# Designing a Minibinder Against an Actinomycete Nitroreductase

The target was a nitroreductase from Actinomycetes.

Target sequence: MTMSPAEWDAKAAALIDEFRRNDGLVGGEFTGIPLLVLHTNDAEDGHDRVNMVMYREDRGRRIIIASHSGLPENPVWFGNLMAAGVATIEVAGAIEIVRAVEVEGEERDRLYALQAADWPDFKDYEARTDRRIPVVALTTLQGRQS

Starting binder sequence: FDFDYDYDEGLSPKERLIRVLKRLLRILQDLLKNPGGKLSEEVLEYLKNQIINQLKNHPDYLKEAKKIFKKVKSFEEFLEKIIEFLEEILKELQ

This is the structural model for those sequences.
């Protein structure tokens, strides 16, 4: 059952609206999923992109994974984020400016394994693609101290 | 689950500007209320670039924003002056 593009846009808008009204929490099928909203800009024309992304906390950082559901290409937000190095996020009812750094090597593998242990879909994503799925660490530069 | 949401679909240039300025205003207002951490040049430069990007097709607004960038002497003053400026733009557009 594939939603039309308009149905997807309406669902996305409703989920982000709930996220914003409810201190960064979304219920239903997203209950218990830690979510943030990521703002990036396309490098060529500055076009605004908004993505709602699952995260995990690790060692004082928030970790996001550019899984793109196992598709062959990284999501557009990953390229935008790496090019800019800094981004705005909405999380837990607050806005933060964050530094974004791609995690490499054994640290990347550790974080991916932790995510896949908690959320088995990430094993499926990894199996679907030859791409080494990027892992990004977000560190707060400005905003709520937590 | 990676969720993309396009604010620009079907909007006129004016409607798009209003939407992006309202989002930017909300970001700056939240930062003013919850300042946390020390201001860094990295954050200040990022915010200036966000403003420049959103106003790049509006040279009179962009010119005024750049005057504010040169005059302000603190991060708080930067936020206060830019918030006031964006509120004035929104009044003109709405």
């Amino acid at each position: 059952m594939t939603m039309s593009p308009a149905e997807w846009d309406a669902k996305a808008a409703a989920l982000i609206d709930e996220f914003r009204r409810n201190d960064g929490l979304v219920g239903g099928e997203f209950t218990g999923i830690p979510l943030l909203v990521l703002h990036t800009n396309d490098a060529e024309d500055g076009h605004d992109r908004v993505n709602m992304v699952m995260y995990r906390e690790d060692r004082g950082r928030r970790i996001i994974i550019a899984s793109h559901s196992g598709l062959p290409e990284n999501p557009v937000w990953f390229g935008n984020l790496m090019a800019a190095g800094v981004a705005t996020i909405e999380v837990a009812g607050a806005i933060e400016i964050v530094r974004a750094v791609e995690v490499e090597g054994e640290e990347r593998d550790r974080l991916y394994a932790l995510q896949a242990a908690d959320w088995p879909d990430f094993k499926d994503y990894e199996a679907r693609t030859d791409r080494r799925i990027p892992v990004v660490a977000l560190t707060t530069l400005q905003g709520r101290q937590s | 689950f990676d969720f993309d949401y396009d604010y620009d679909e079907g909007l006129s240039p004016k409607e798009r500007l209003i939407r992006v300025l309202k989002r930017l205003l909300r970001i700056l207002q939240d930062l003013l209320k919850n300042p946390g951490g020390k201001l860094s040049e990295e954050v200040l430069e990022y915010l200036k670039n966000q403003i420049i990007n959103q106003l790049k097709n509006h040279p009179d607004y962009l010119k005024e924003a750049k005057k504010i960038f040169k005059k302000v002497k603190s991060f708080e003053e930067f936020l206060e002056k830019i918030i006031e400026f964006l509120e004035e733009i929104l009044k003109e557009l709405q």

All structures, and the effect of every edit, were inferred from computational predictions rather than measured.

## 1. Mutant I27A/D30A/K56R

Predicted binding was weaker for I27A/D30A/K56R than for the starting design. In helix 1, Ala27 lost isoleucine's contact with target Thr88, and Ala30 lost aspartate's hydrogen bond to the backbone of target Ile95. Arg56, in helix 2, preserved a bond to the backbone of target Asp45, making the two truncations the likelier cause. The starting sequence remained the working design.

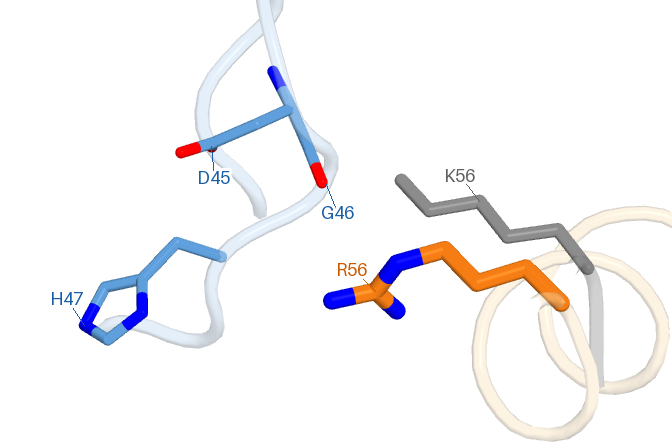
K56R beside target Asp45, Gly46 and His47, with the old side chain gray, the new one orange and target residues blue. In every panel, a dashed line is a polar contact in that particular model; the description keeps to bonds found in a majority of the models.

## 2. Mutant R23T/E42Q/Y46W

R23T/E42Q/Y46W was predicted to impair binding severely. In helix 2, Trp46 still covered target Val86, Ala87 and Ile97 but, lacking tyrosine's hydroxyl, made neither hydrogen bond to target Thr88. The neutral Thr23 and Gln42 gave up salt bridges to target Asp48 and Arg99, respectively. Several losses may therefore have added together.

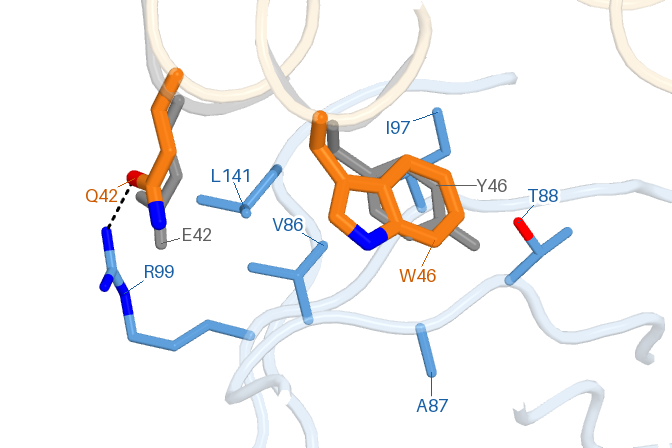
Y46W and E42Q with target Val86, Thr88, Ile97 and Arg99.

## 3. Mutant I27Y/Q50N/Q54E

With I27Y/Q50N/Q54E, predicted binding was much weaker. Tyr27 added a hydrogen bond to target His39, but helix 2 lost its bonds to target Asn41 and Asp48. Asn50 was probably too short to reach the former, while Glu54 replaced an amide donor with a carboxylate ill suited to the latter.

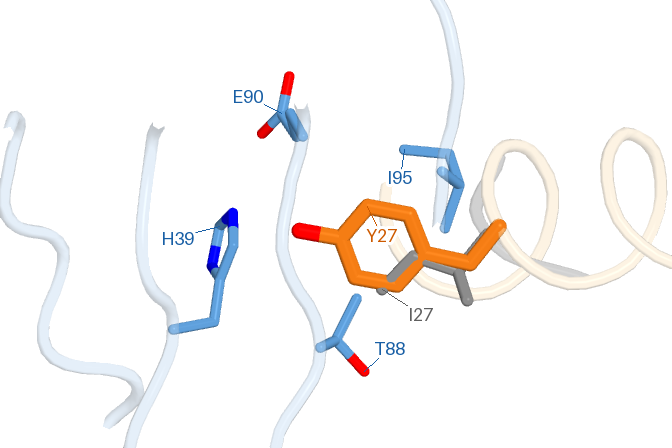
I27Y among target His39, Thr88, Glu90 and Ile95.

## 4. Mutant D4E/Y7E/L39Y

D4E/Y7E/L39Y was predicted to improve binding and became the working design. In the loop after the binder's strand, Glu7 turned a hydrogen bond with target Arg20 into a salt bridge. Glu4, on the strand, kept the bridge to target Arg49, and binder Phe1 gained a backbone hydrogen bond to target Met54. Loop residue 39 only grazed target Gln142 before and after, so the benefit plausibly arose around the strand.

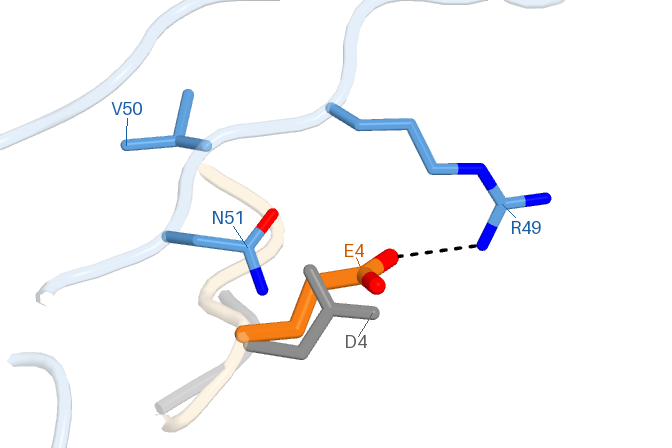
D4E beside target Arg49, Val50 and Asn51.

## 5. Mutant R16K/R23V/Q29K

The helix 1 edits R16K/R23V/Q29K weakened predicted binding. Lys16 retained the positive charge but lost the salt bridge to target Asp48, perhaps for want of arginine's reach. The short Val23 gave up the hydrogen bond and packing that Arg23 now made with target His39. Position 29 had no lasting target contact in either form.

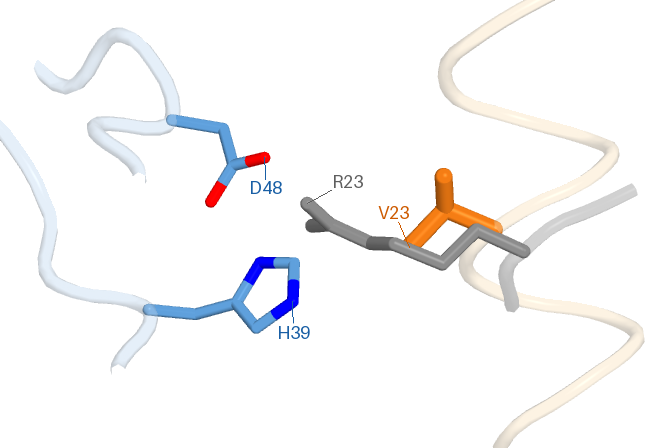
R23V with target His39 and Asp48.

## 6. Mutant D8Y/E9K/L31T

Predicted binding was stronger with D8Y/E9K/L31T, and all three edits entered the working design. Two acidic binder loop residues had lain near target acids. Tyr8 now rested against target Asp48, and Lys9 formed a salt bridge with target Asp9. Thr31, in helix 1, simply maintained contact with target Gln142. Relief of charge repulsion was a reasonable explanation, although no edit was tested alone.

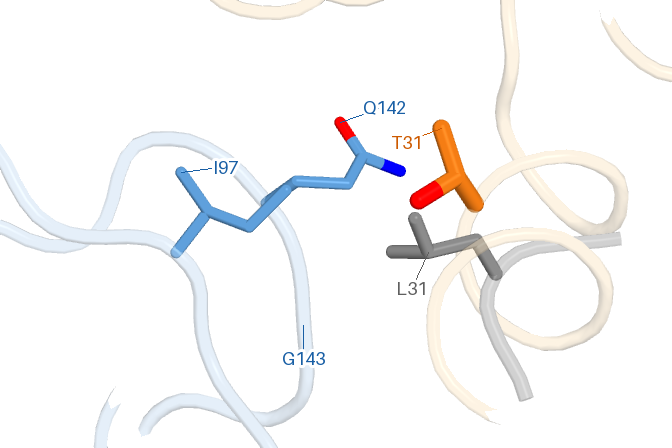
L31T near target Ile97, Gln142 and Gly143.

## 7. Mutant E4I/Y5F/E42D

E4I/Y5F/E42D was predicted to impair binding. On the strand, nonpolar Ile4 could not pair with target Arg49, whereas Phe5 kept its backbone bond to target Val50 and remained well packed. The shorter Asp42 held the salt bridge to target Arg99 but withdrew from target Val86 and Leu141. Lost charge pairing and lost packing may both have contributed.

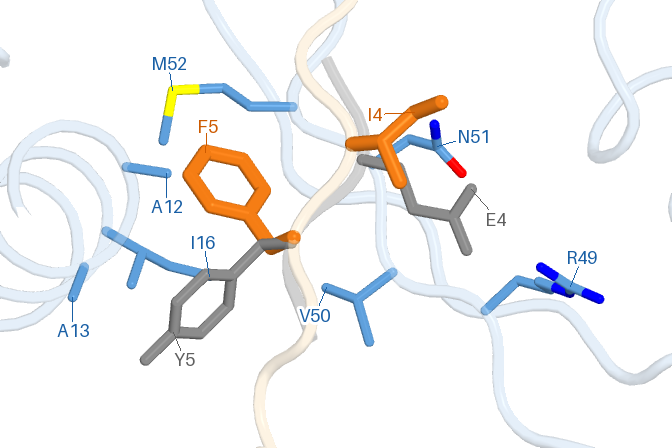
Y5F and E4I with target Ala12, Ile16, Arg49 and Val50.

## 8. Mutant F1M/L24I/G36E

F1M/L24I/G36E left predicted binding about the same and was not adopted. At the binder's N-terminus, the flexible, hydrophobic Met1 reproduced phenylalanine's contacts with target Phe30, Leu35 and Met52 and kept the backbone bond to target Met54. Positions 24, in helix 1, and 36, in a loop, made no consistent target contact before or after.

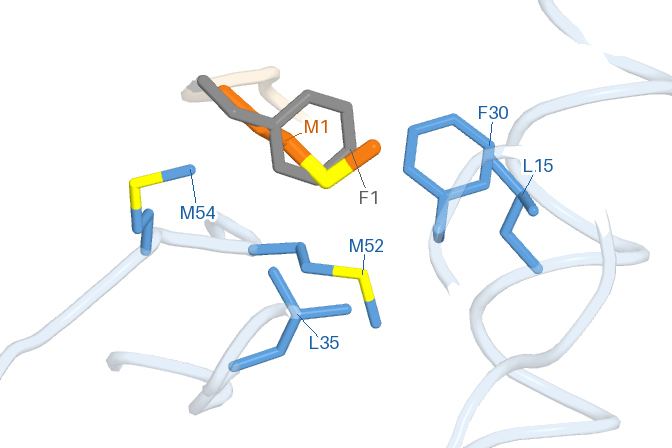
F1M among target Phe30, Leu35, Met52 and Met54.

## 9. Mutant Y46R/N53G/K56H

Predicted binding became far weaker with Y46R/N53G/K56H, all in helix 2. Arg46 retained much of tyrosine's packing and a hydrogen bond to target Thr88, but exchanged the bond to that residue's backbone for one to the backbone of target His39. Gly53 and His56 lost bonds to the target backbone at Gly46 and Asp45, so the helix probably loosened at several points.

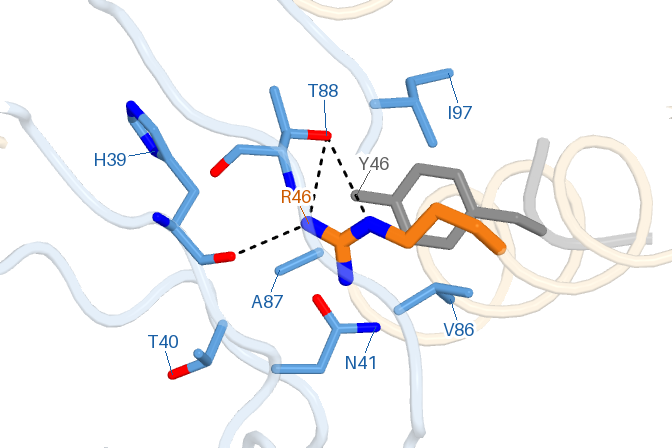
Y46R with target His39, Val86, Thr88 and Ile97.

## 10. Mutant F1V/Y5I/Q50H

F1V/Y5I/Q50H made little difference to predicted binding, and the working design was retained. Val1 and Ile5 found somewhat different hydrophobic contacts while preserving backbone bonds to target Met54 and Val50, suggesting that neither position needed an aromatic ring. In helix 2, His50 lost the hydrogen bond to target Asn41 at no evident net cost.

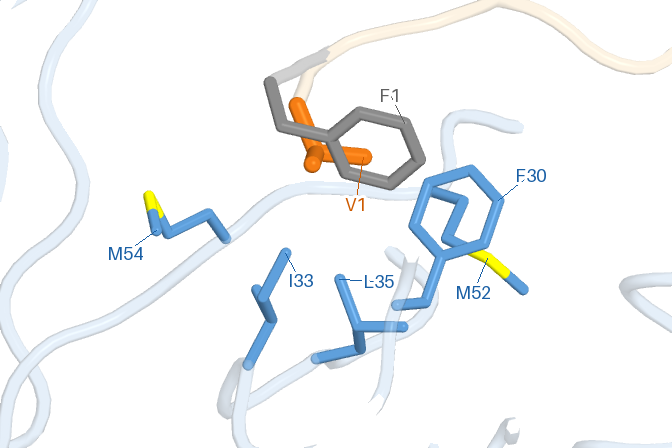
F1V among target Phe30, Ile33, Leu35 and Met54.

## 11. Mutant F3L/D30R/E42R

Predicted binding was essentially unchanged by F3L/D30R/E42R, which was set aside. The smaller Leu3 kept the strand's backbone bond to target Met52 but no longer reached target Trp8 or Ile16. Arg42 replaced a salt bridge with a like charge beside target Arg99, while Arg30 gained a bond to the backbone of target Ile95. Either the losses were minor or the gains offset them.

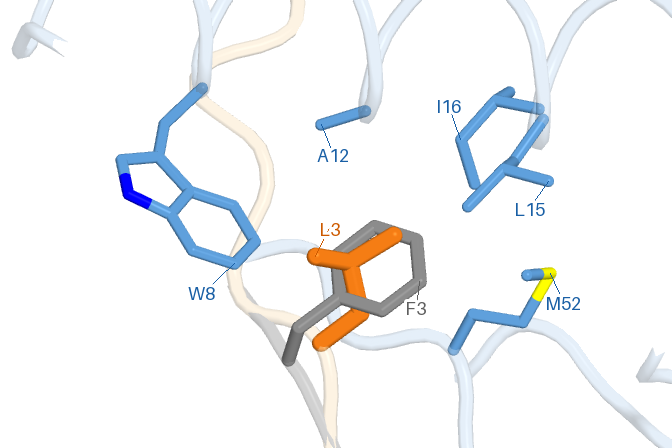
F3L with target Trp8, Ala12, Leu15, Ile16 and Met52.

## 12. Mutant D2Y/R26E/I27F

D2Y/R26E/I27F gave weaker predicted binding. On the strand, Tyr2 lay against target His68, Pro75 and Trp77 but lacked aspartate's hydrogen bonds to target Asn51 and Trp77. In helix 1, Glu26 lost arginine's contacts with target Gly93 and Ile95. Phe27 touched the same residues as isoleucine, so the visible losses lay mainly with the other edits.

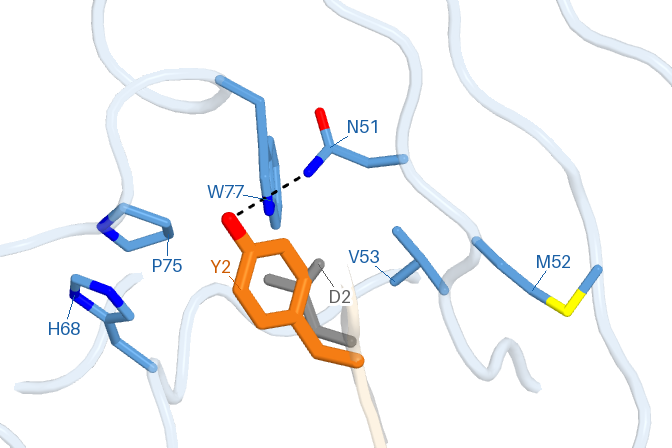
D2Y beside target Asn51, His68, Pro75 and Trp77.

## 13. Mutant E4G/I27F/E42I

Binding was predicted to be weaker for E4G/I27F/E42I. Gly4 and Ile42 lost salt bridges to target Arg49 and Arg99, while Phe27 again contacted target Ile95 and Ile97. Because mutant 11 had tolerated losing the second bridge, position 4 was the stronger suspect of the two. Glycine may also have made the strand too flexible.

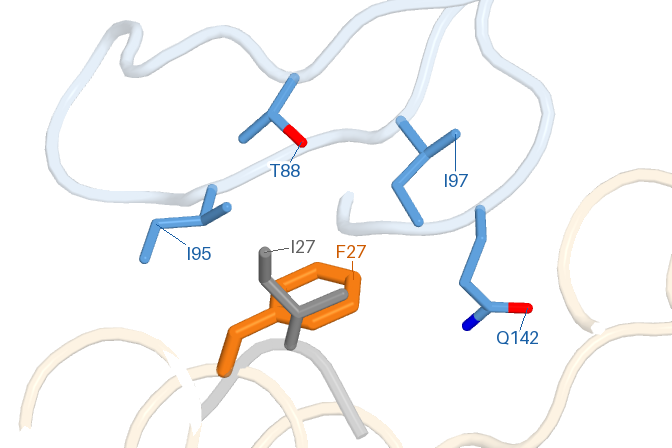
I27F with target Thr88, Ile95, Ile97 and Gln142.

## 14. Mutant Y8E/Y46L/N53H

Y8E/Y46L/N53H was predicted to impair binding greatly. Leu46 preserved helix 2's packing against target Val86, Ala87 and Ile97 but could not hydrogen-bond to target Thr88, suggesting that hydrophobic contact alone was insufficient. In the loop, Glu8 restored a negative charge beside target Asp48. A new bond from His53 to that aspartate evidently did not compensate.

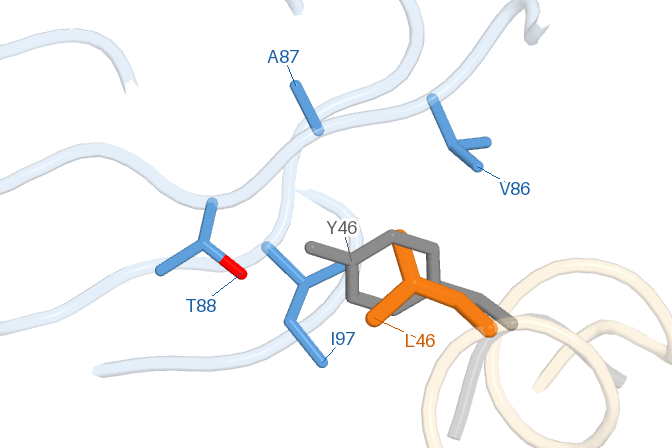
Y46L beside target Val86, Ala87, Thr88 and Ile97.

## 15. Mutant D2E/E7L/I27A

For D2E/E7L/I27A, predicted binding was much weaker. Leu7 still touched target Val50 but removed the loop's salt bridge to target Arg20. The small Ala27 lost target Ile97 and scarcely reached target Ile95. On the strand, Glu2 kept a hydrogen bond to target Trp77 but lost the one to target Asn51.

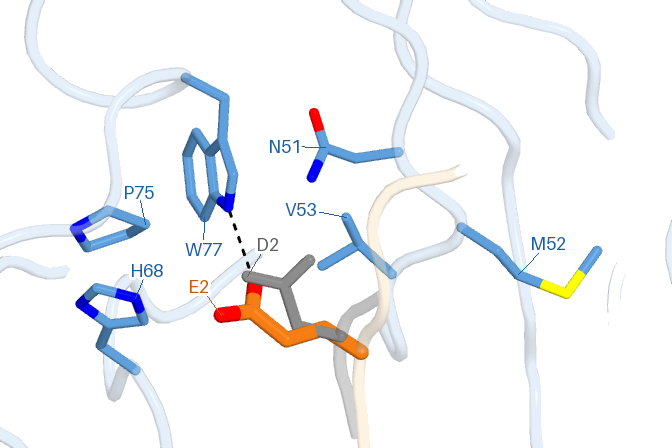
D2E with target Asn51, Val53 and Trp77.

## 16. Mutant D2E/E41K/N53L

D2E/E41K/N53L had no appreciable effect on predicted binding and was not kept. In helix 2, Leu53 lost a hydrogen bond but nestled against target Asn41 and Gly46, while position 41 remained without a regular partner. Glu2 behaved as in mutant 15, which pointed to E7L, I27A or both as the source of that earlier decline.

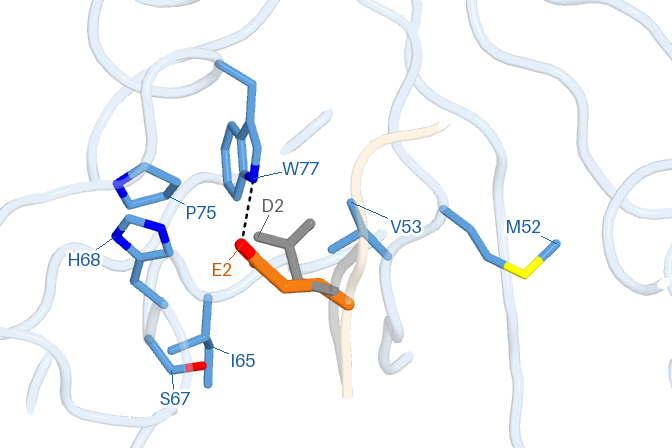
D2E near target Val53, His68 and Trp77.

## The final design and the target's preferences

The best design was mutant 6, which carried D4E/Y7E/D8Y/E9K/L31T/L39Y relative to the start. Its predicted binding was far stronger than the starting design's, and its interface was modelled with confidence.

Final binder sequence: FDFEYDEYKGLSPKERLIRVLKRLLRILQDTLKNPGGKYSEEVLEYLKNQIINQLKNHPDYLKEAKKIFKKVKSFEEFLEKIIEFLEEILKELQ

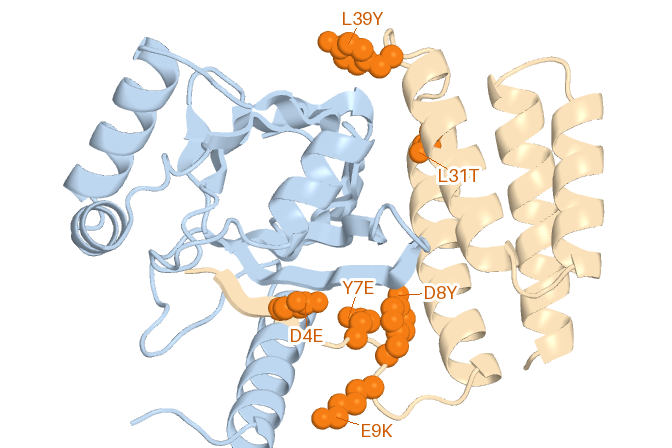
The final complex, with the target pale blue, the binder pale orange and side chains that differ from the start as orange spheres.

The predictions favored an N-terminal segment whose positions 1, 3 and 5 paired with the target backbone at Met54, Met52 and Val50. These positions accepted several hydrophobic side chains. Around them, complementary charges were preferred: binder Glu4, Glu7 and Lys9 opposite target Arg49, Arg20 and Asp9, with neutral Tyr8 beside target Asp48.

On the binder's helices, the predictions favored a medium-sized aliphatic residue, Ile27, against target Ile95 and Ile97, and Tyr46, whose ring supplied packing while its hydroxyl bonded to target Thr88. Every mutant altering position 27 had weaker predicted binding, and every one altering position 46 much weaker, although other edits always accompanied them. The best design also kept arginines at 16, 23 and 26 and hydrogen-bond donors at 54 and 56.

The predictions argued against shrinking or enlarging binder Ile27, replacing Tyr46, removing the acids at positions 4 and 7, or placing a carboxylate beside target Asp48.